How does an antibody grip the end of a helix? On this MafI family immunity protein from Polyangiaceae, the site ran off a helix into a glycine-containing loop. It mixed nonpolar side chains, scattered charges and exposed backbone, so a binder had to cover greasy surface while finding partners for any polar groups it buried.

The target sequence: MSNEHVATQVRDILAVLGDTLPEIDRQNVARFLKYGEYVIAVDTLCEQMCERSVVPTKIVYQQIMCVIADLGMGVKCYQGIVPTPSAEGS

The starting antibody Fv: VH: QVQLKQSGAELVRPGASVKLSCKASGYTFTDHNLNWLKKRPGQGLEWIARIALKVGIIYYNENFKDKATLTAEKSSSNVYMQLSSLTSEDSAVYFCARQMRSPGGTFYIALDVWGTGTTVTVSS VL: DIVMTQSQKFMSTSGGDRVSITCKTSQNIGNFLAWFQQKPGQSPKLLIYSASNRATGVSDRFTGSGSGTEFIFTISYAQSEDLADYFCHQLYDTTDTFGAGTKLELK

In silico complex, binder last:
Amino acid sequence: MSNEHVATQVRDILAVLGDTLPEIDRQNVARFLKYGEYVIAVDTLCEQMCERSVVPTKIVYQQIMCVIADLGMGVKCYQGIVPTPSAEGS
Amino acid sequence: QVQLKQSGAELVRPGASVKLSCKASGYTFTDHNLNWLKKRPGQGLEWIARIALKVGIIYYNENFKDKATLTAEKSSSNVYMQLSSLTSEDSAVYFCARQMRSPGGTFYIALDVWGTGTTVTVSS
Amino acid sequence: DIVMTQSQKFMSTSGGDRVSITCKTSQNIGNFLAWFQQKPGQSPKLLIYSASNRATGVSDRFTGSGSGTEFIFTISYAQSEDLADYFCHQLYDTTDTFGAGTKLELK
């Protein structure tokens, strides 16, 4: 089932973030994944990254965007974690 | 080639139900979300619902939660929308539309492929 | 819901002129806005996504700009085939919303 694909994507994101996101936050996200609460898991991940001032690399940002798309969510939940582009942007 | 093929026009009586279909072809069905939208003459488009086909999650516009029901048949690459308890306010053209994605995870949020539309006419 | 406001319902062109259509949003949506063209009896056609990127096969006469709460769609040299309804759309929130549209008409 595609549910396991989403769970794997989120676990990969957690692994790349590692200790930049405190263990308690990683455990809370993992618990939501375990119970099949994927939307809540992603909301929690994004909210905690914002609260902890965790700024993702471009690759991690892209991974989060893919999960959001696969879940059919809007992008609103991760706006607080989006890397700030330089003043000129790209 | 990427296509969304919609079922034919419907002429129905008030109080009836109708089931509209949207068949996807030319791409991997579960890789893209599908949306249903309503267009009445002289009015803007209204978003009805979206199905996230990879995971089976469905989102409804609050204004349509008691009107529309989405289902999908992955084996035939079909998404269906049933409209219930039809009134003259439900007379419209209904579109299905695919949500765009890019390779490599760059996020493009747009409805890039649209069906040709299904006209529903509810006779008074 | 995020309200999408296109203040002009109608715009006129005599051909060859520059036409600009504004879409204002009730909250900051970053660049998560698309522009569509719809001709009578046809399906909407995506012109611009992510505020400023042209969709594949779309003429460079069509441009989009803006971010946050104000977005502008411009036709640099209006032609008779451009007579249509134009509307903005956001996918920033899970609940999609659309502008009411602006009809481009011949003077």
């Amino acid at each position: 089932m595609s549910n396991e694909h989403v769970a794997t994507q989120v676990r990969d994101i957690l692994a790349v973030l590692g200790d930049t996101l405190p263990e308690i936050d990683r455990q809370n996200v993992a618990r939501f994944l375990k119970y099949g609460e994927y939307v809540i898991a992603v909301d929690t991940l994004c909210e905690q990254m914002c609260e902890r001032s965790v700024v993702p690399t471009k690759i991690v940002y892209q991974q989060i965007m893919c999960v959001i798309a696969d879940l059919g969510m809007g992008v609103k939940c991760y706006q607080g974690i989006v890397p700030t582009p330089s003043a000129e942007g790209s | 080639q990427v296509q969304l093929k919609q079922s034919g026009a419907e002429l129905v009586r008030p109080g009836a139900s109708v089931k509209l279909s949207c068949k996807a072809s030319g791409y991997t069905f579960t890789d893209h979300n599908l949306n249903w939208l309503k267009k009445r003459p002289g009015q803007g488009l209204e978003w009805i619902a979206r199905i996230a086909l990879k995971v089976g999650i469905i989102y409804y516009n609050e204004n349509f939660k008691d009107k529309a029901t989405l289902t999908a048949e992955k084996s035939s690459s079909n998404v269906y929308m049933q409209l219930s308890s039809l009134t003259s306010e439900d007379s419209a053209v209904y579109f299905c539309a695919r949500q765009m994605r890019s390779p490599g995870g760059t996020f493009y949020i747009a409805l890039d492929v649209w069906g040709t539309g299904t006209t529903v006419t509810v006779s008074s | 819901d995020i309200v999408m406001t296109q203040s002009q319902k109608f715009m006129s062109t005599s051909g060859g002129d520059r036409v600009s259509i504004t879409c204002k949003t009730s909250q900051n949506i970053g660049n998560f806005l698309a522009w569509f063209q719809q001709k009578p009896g046809q399906s909407p056609k995506l012109l611009i996504y992510s505020a400023s990127n042209r969709a594949t096969g779309v003429s460079d006469r069509f441009t989009g700009s803006g971010s946050g709460t104000e977005f502008i769609f411009t036709i640099s040299y209006a032609q008779s085939e451009d007579l249509a309804d134009y509307f903005c759309h956001q996918l920033y929130d899970t609940t999609d919303t659309f502008g009411a549209g602006t009809k481009l008409e011949l003077k």

All structures and binding effects described here came from computational prediction, and none was measured at the bench. Antibody residues carry H: for the heavy chain or L: for the light chain, numbered sequentially along each, while target residues have no prefix. Each variant was compared with the template, the best design up to that point, which was initially the starting Fv.

## Variant 1: CDR-H2 and CDR-L1

H:Val55His with L:Phe32Glu gave a large predicted loss. H:Val55 had rested against Val6 and Leu71, and L:Phe32 against Met65 and Val75. The variant could not be placed on the target with confidence, so its contacts were unknown. Both edits brought polar groups to nonpolar patches, a plausible cost, though either could have been responsible.

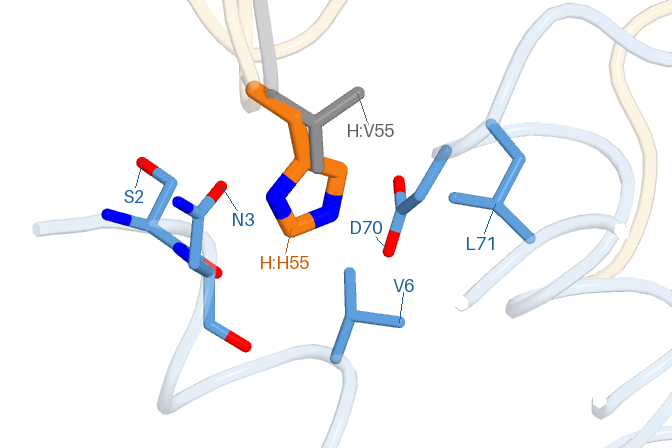
H:Val55His is overlaid on the earlier pose near Val6 and Leu71, with the old side chain gray, the new one orange and target residues blue. The close-ups each come from a single predicted structure, whose polar contacts are dashed; the discussion ignores those that don't recur across predictions.

## Variant 2: CDR-H2 and CDR-L3

H:Ile57Val with L:Tyr92Trp was predicted to be neutral. H:Ile57 had grazed Val39 and Leu71, and valine settled against Val39. Tryptophan kept the tyrosine's backbone-to-backbone hydrogen bonds with Val75 and Lys76, and its packing on those residues and Gln79. A new backbone bond between H:Thr106 and Cys66 brought no evident advantage, and the template stayed.

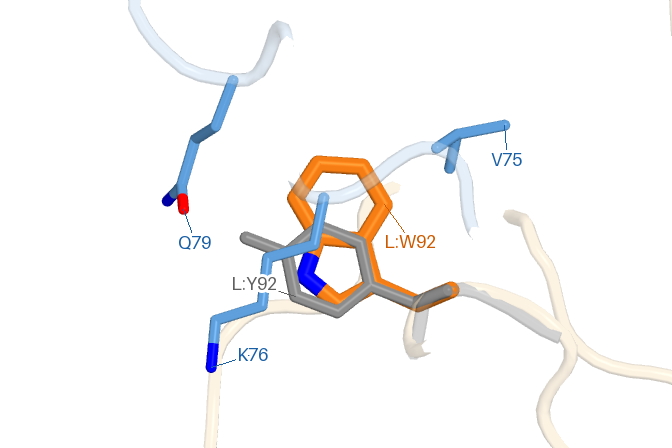
L:Tyr92Trp is shown with Val75, Lys76 and Gln79.

## Variant 3: Leucine in CDR-L3

For L:Tyr92Leu alone, no real change in binding was predicted. Leucine preserved the same backbone bonds and packing, suggesting that neither the aromatic ring nor its hydroxyl was essential.

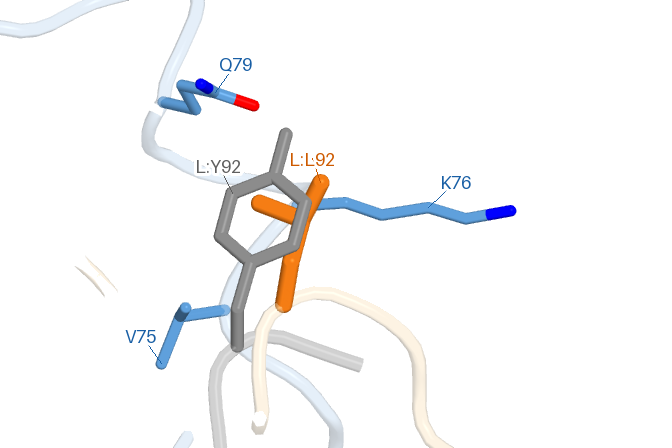
L:Tyr92Leu appears beside Val75, Lys76 and Gln79.

## Variant 4: CDR-H1 and CDR-H3

Combining H:Asn33Ser and H:Arg101Thr was predicted to be neutral. Serine lost the asparagine's hydrogen bond to the Ala69 backbone, while threonine traded the arginine's salt bridge with Asp70 for packing on Ala69. Perhaps those polar contacts barely repaid the cost of shedding water, or the new packing offset their loss.

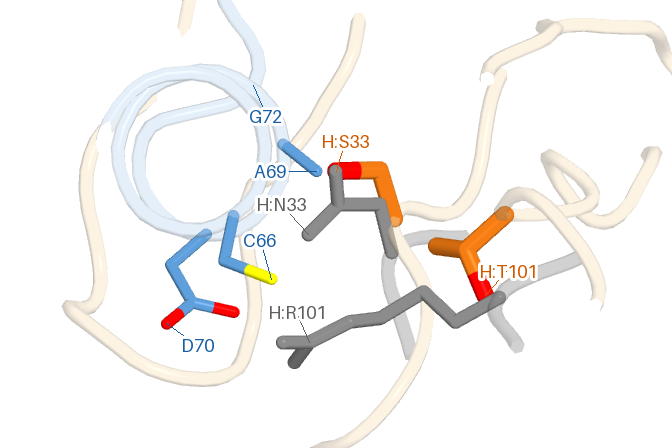
H:Asn33Ser and H:Arg101Thr are shown with Cys66, Ala69, Asp70 and Gly72.

## Variant 5: CDR-H2 and CDR-H3

H:Ala52Tyr with H:Gly105Ser was predicted to diminish binding greatly. The small H:Ala52 had sat against Leu71, whereas H:Gly105 only brushed Gln62 and Cys66. No reliable binding arrangement emerged for the variant. A tyrosine might not have fitted where a methyl group sufficed, but the serine could not be excluded as a cause.

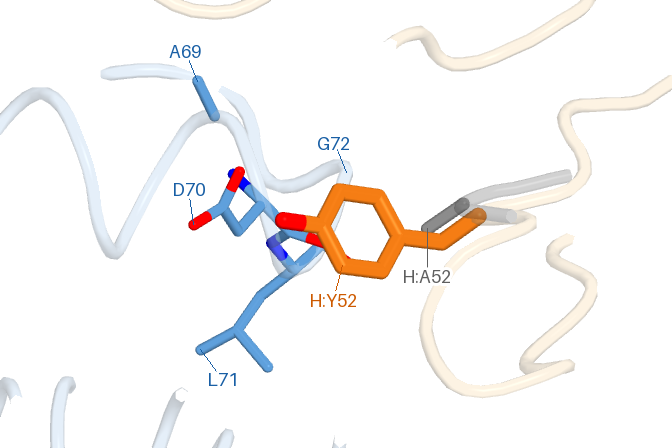
H:Ala52Tyr is superimposed on the earlier pose near Ala69, Asp70, Leu71 and Gly72.

## Variant 6: Glycine in CDR-L3

L:Leu91Gly left predicted binding about the same. Leucine had made only glancing contact with Gly74 and Val75, and glycine still skimmed Gly74. Apparently there was little to lose.

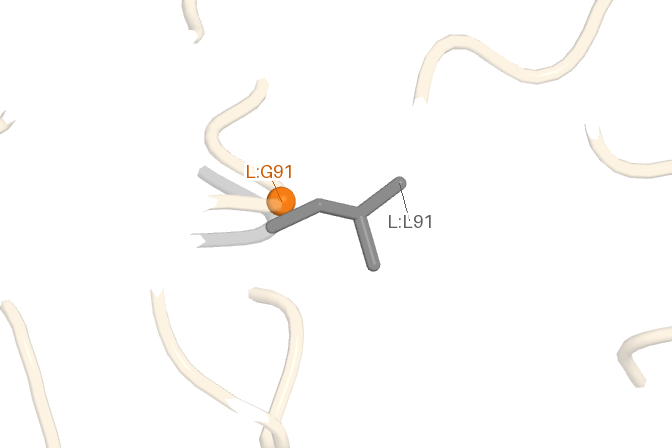
L:Leu91Gly is shown with no target residue near enough to draw.

## Variant 7: Isoleucine in CDR-L3

L:Leu91Ile was also predicted to be neutral. The isomer reached Gly74 and Val75 as faintly as leucine had, consistent with a position at the margin of the interface.

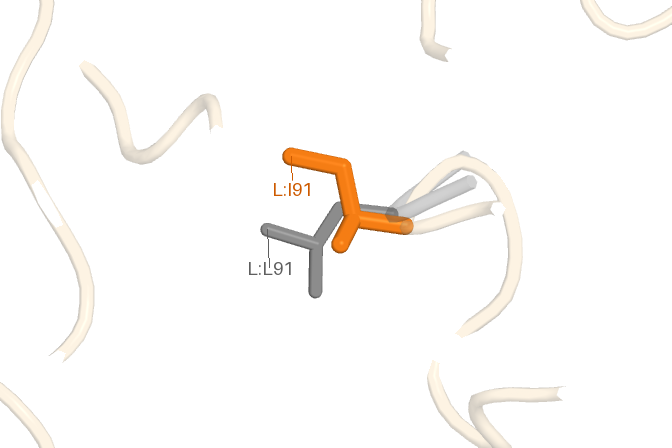
L:Leu91Ile appears with no target residue in drawing range.

## Variant 8: Adjacent glycines in CDR-H3

H:Gly104Gln with H:Gly105Asp gave a clear predicted gain, and this variant became the template. The contacts did not explain it. Position H:104 had no consistent target contact before or after, and H:105 went from brushing Gln62 and Cys66 to brushing only Cys66. Replacing flexible glycines might have steadied the loop, but neither edit was tested alone.

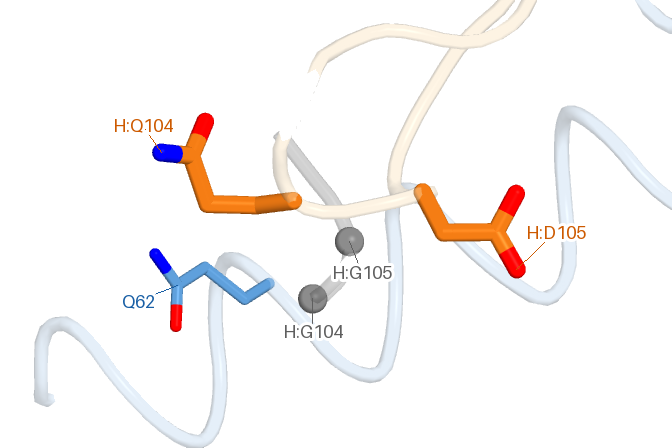
H:Gly104Gln and H:Gly105Asp are shown near Gln62, with the old binder laid onto the new pose.

## Variant 9: Glutamate in CDR-H3

H:Thr106Glu made no appreciable difference to predicted binding. Threonine had lightly touched Gln62, Cys66 and Ala69, and glutamate merely grazed Gln62, forming no salt bridge. Nearby, H:Phe107 gained packing on Val75 as H:Tyr108 lost it on Ala69, possibly an even exchange.

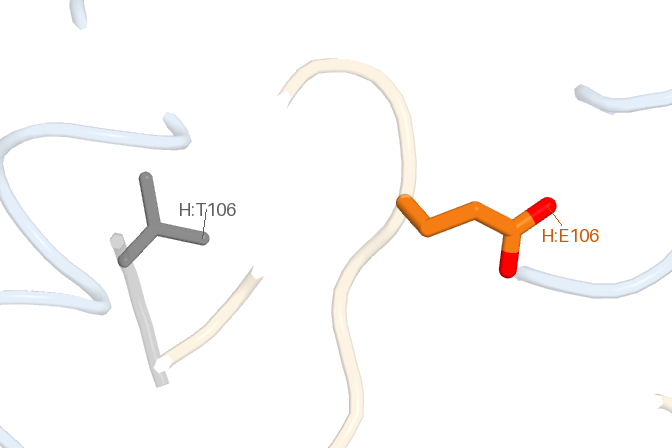
H:Thr106Glu is shown with the old binder laid onto the new pose and no target residue close enough to draw.

## Variant 10: Tyrosines in CDR-H2 and CDR-H3

The predicted effect of H:Tyr59Leu with H:Tyr108Lys was plainly negative. H:Tyr59 had hydrogen-bonded to the Leu71 backbone and packed on Leu71 and Gly72, but leucine retained only the Gly72 contact. Lysine gave up H:Tyr108's packing on Ala69. New contacts of H:Arg50 with Gly72 and H:Ile57 with Tyr38 did not compensate.

Because the preceding variant had shed the H:Tyr108 contact harmlessly, suspicion fell on H:59, although lysine's charge could also have mattered.

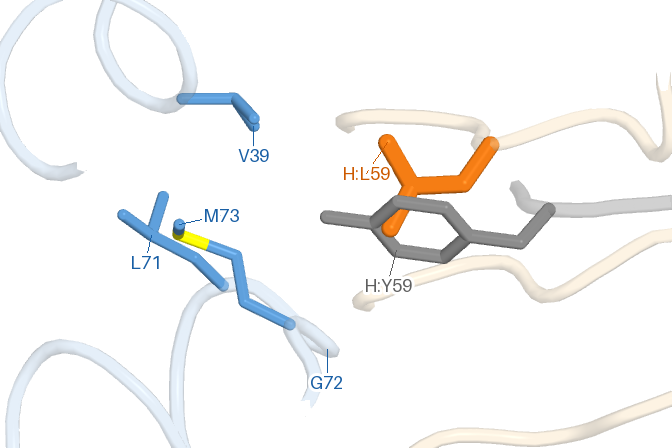
H:Tyr59Leu is shown with Val39, Leu71, Gly72 and Met73.

## Variant 11: CDR-H3 and CDR-L3

Together, H:Thr106Ile and L:Thr94Gln were predicted to be neutral. Isoleucine only skimmed Gln62. The longer glutamine kept L:Thr94's hydrogen bond to the Gly74 backbone, added one to the Gly72 backbone and packed on Met73. H:Phe107 gained contact with Cys66 and Ala69, and H:Val55 with Asn3, while H:Tyr108 left Ala69. Extra contacts did not guarantee a predicted gain, and the template was retained.

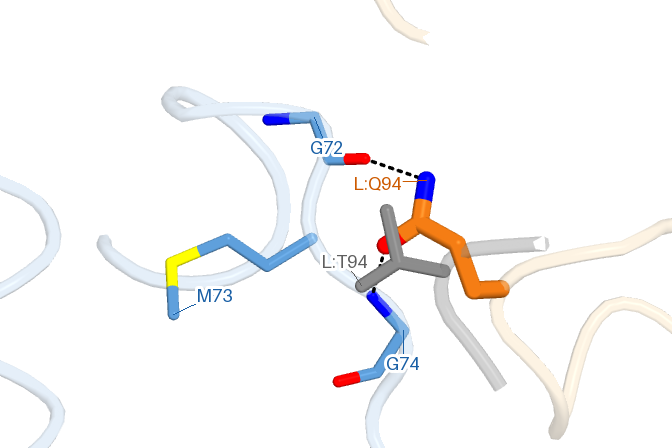
L:Thr94Gln appears with Gly72, Met73 and Gly74.

## Variant 12: Another side chain at L:92

L:Tyr92Ile produced neither a predicted gain nor a loss. Like tryptophan and leucine, isoleucine maintained the backbone bonds to Val75 and Lys76 and the packing on both and on Gln79. The position seemed to need a well-placed main chain and some nonpolar bulk, with little preference for shape.

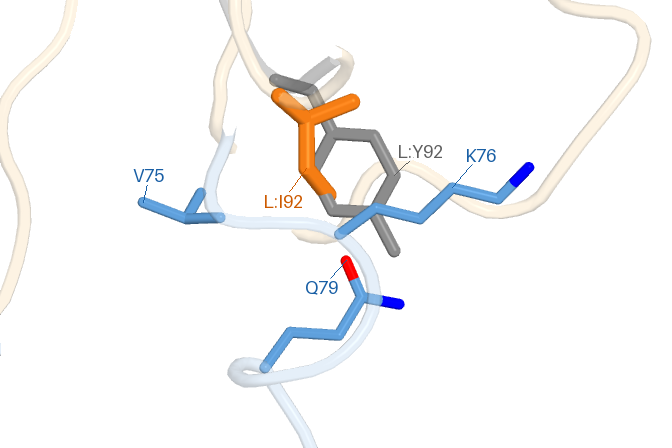
L:Tyr92Ile is shown against Val75, Lys76 and Gln79.

## Variant 13: Isoleucine in CDR-H3

H:Tyr108Ile was predicted to be neutral. Isoleucine lay against Ala69 as tyrosine had, so an aliphatic side chain apparently covered that methyl group equally well.

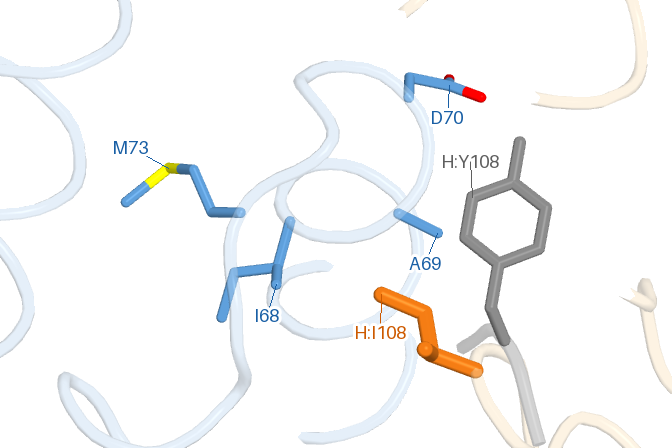
H:Tyr108Ile is shown with Ile68, Ala69, Asp70 and Met73.

## Variant 14: A pair in CDR-H2

H:Ala52Val with H:Val55Asp was predicted to be strongly deleterious. Valine at H:52 still touched Leu71, but H:55 lost Leu71 and met Asn3 instead. Between them, H:Lys54 lost both its packing and its salt bridge with Asp70. A carboxylate would suit neither the greasy Leu71 nor the acidic Asp70, though added bulk at H:52 might equally have displaced the loop.

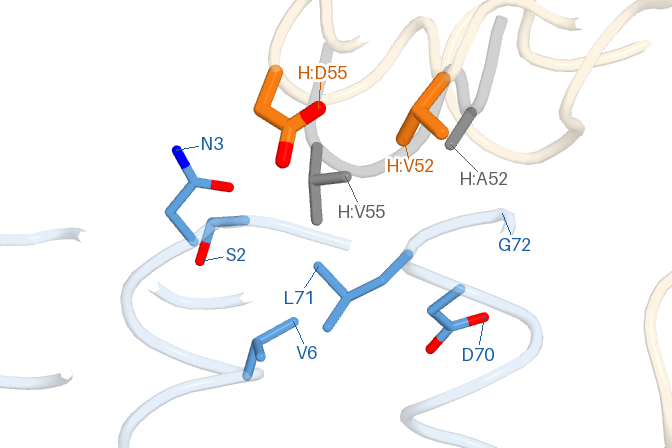
H:Ala52Val and H:Val55Asp appear with Ser2, Asn3, Val6, Asp70, Leu71 and Gly72.

## Variant 15: Tyrosine in CDR-H3

H:Arg101Tyr was predicted to boost binding greatly and was carried into the template. Arginine had formed a salt bridge with Asp70. Tyrosine hydrogen-bonded to that aspartate and also packed on Cys66, Ala69 and Asp70. H:Phe107 gained packing on Cys66 and Ala69 and a backbone hydrogen bond to Gln62, while H:Tyr108 lost Ala69.

The likely advantage was a broad ring that covered the helix while still offering Asp70 a polar partner. Threonine, in its neutral paired variant, had packed only on Ala69.

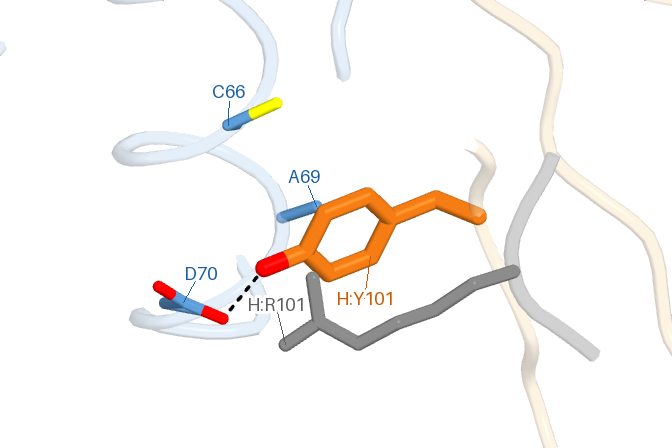
H:Arg101Tyr is shown with Cys66, Ala69 and Asp70.

## Variant 16: Serine in CDR-L1

L:Phe32Ser caused a clear predicted loss. Phenylalanine had covered Met65 and Val75, whereas serine scarcely reached Val75. H:Phe107 also lost its Gln62 bond and Cys66 packing, and H:Tyr59 lost contact with Met73. Gains by H:Phe107 on Tyr78 and L:Tyr92 on Gln79 did not make up for this. The ring probably both buried the nonpolar patch and supported neighbouring CDR-H3.

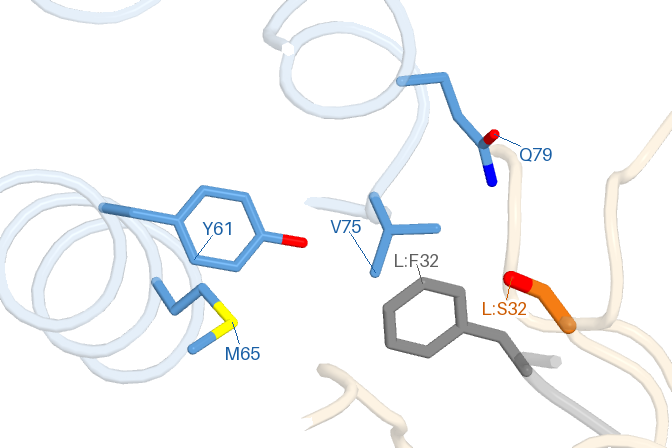
L:Phe32Ser appears with Tyr61, Met65, Val75 and Gln79.

## What the predictions favored

The best design was variant 15, carrying H:Gly104Gln, H:Gly105Asp and H:Arg101Tyr. It had a confidently modelled interface and a large predicted gain over the start.

Its sequence: VH: QVQLKQSGAELVRPGASVKLSCKASGYTFTDHNLNWLKKRPGQGLEWIARIALKVGIIYYNENFKDKATLTAEKSSSNVYMQLSSLTSEDSAVYFCARQMYSPQDTFYIALDVWGTGTTVTVSS VL: DIVMTQSQKFMSTSGGDRVSITCKTSQNIGNFLAWFQQKPGQSPKLLIYSASNRATGVSDRFTGSGSGTEFIFTISYAQSEDLADYFCHQLYDTTDTFGAGTKLELK

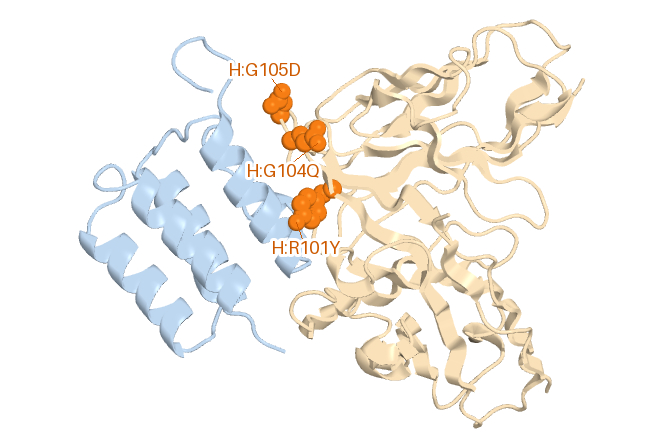
The final complex shows the target in pale blue, the binder in pale orange and the changed side chains as orange spheres.

The predictions favored aromatic cover along the target helix: tyrosine at H:101 over Cys66, Ala69 and Asp70, and phenylalanine at L:32 over Met65 and Val75. H:Phe107, never edited, spanned both patches. Glutamine at H:104 and aspartate at H:105 were favored as a pair, for uncertain reasons.

Around Leu71, the evidence came from paired edits and pointed to keeping a small H:Ala52, a nonpolar H:Val55 and the hydrogen-bonding H:Tyr59, with H:Lys54 meeting Asp70. The target backbone from Ala69 to Lys76 also took hydrogen bonds from H:Asn33, H:Arg50, L:Thr94 and the L:92 main chain, although the asparagine appeared dispensable. Positions L:91 and H:106 tolerated the edits tried, and L:92 and H:108 accepted other nonpolar side chains.

The changes to avoid, on these predictions, were a small polar residue in place of L:Phe32 and, more tentatively, extra bulk at H:52, polar or charged groups at H:55, and loss of the tyrosine at H:59.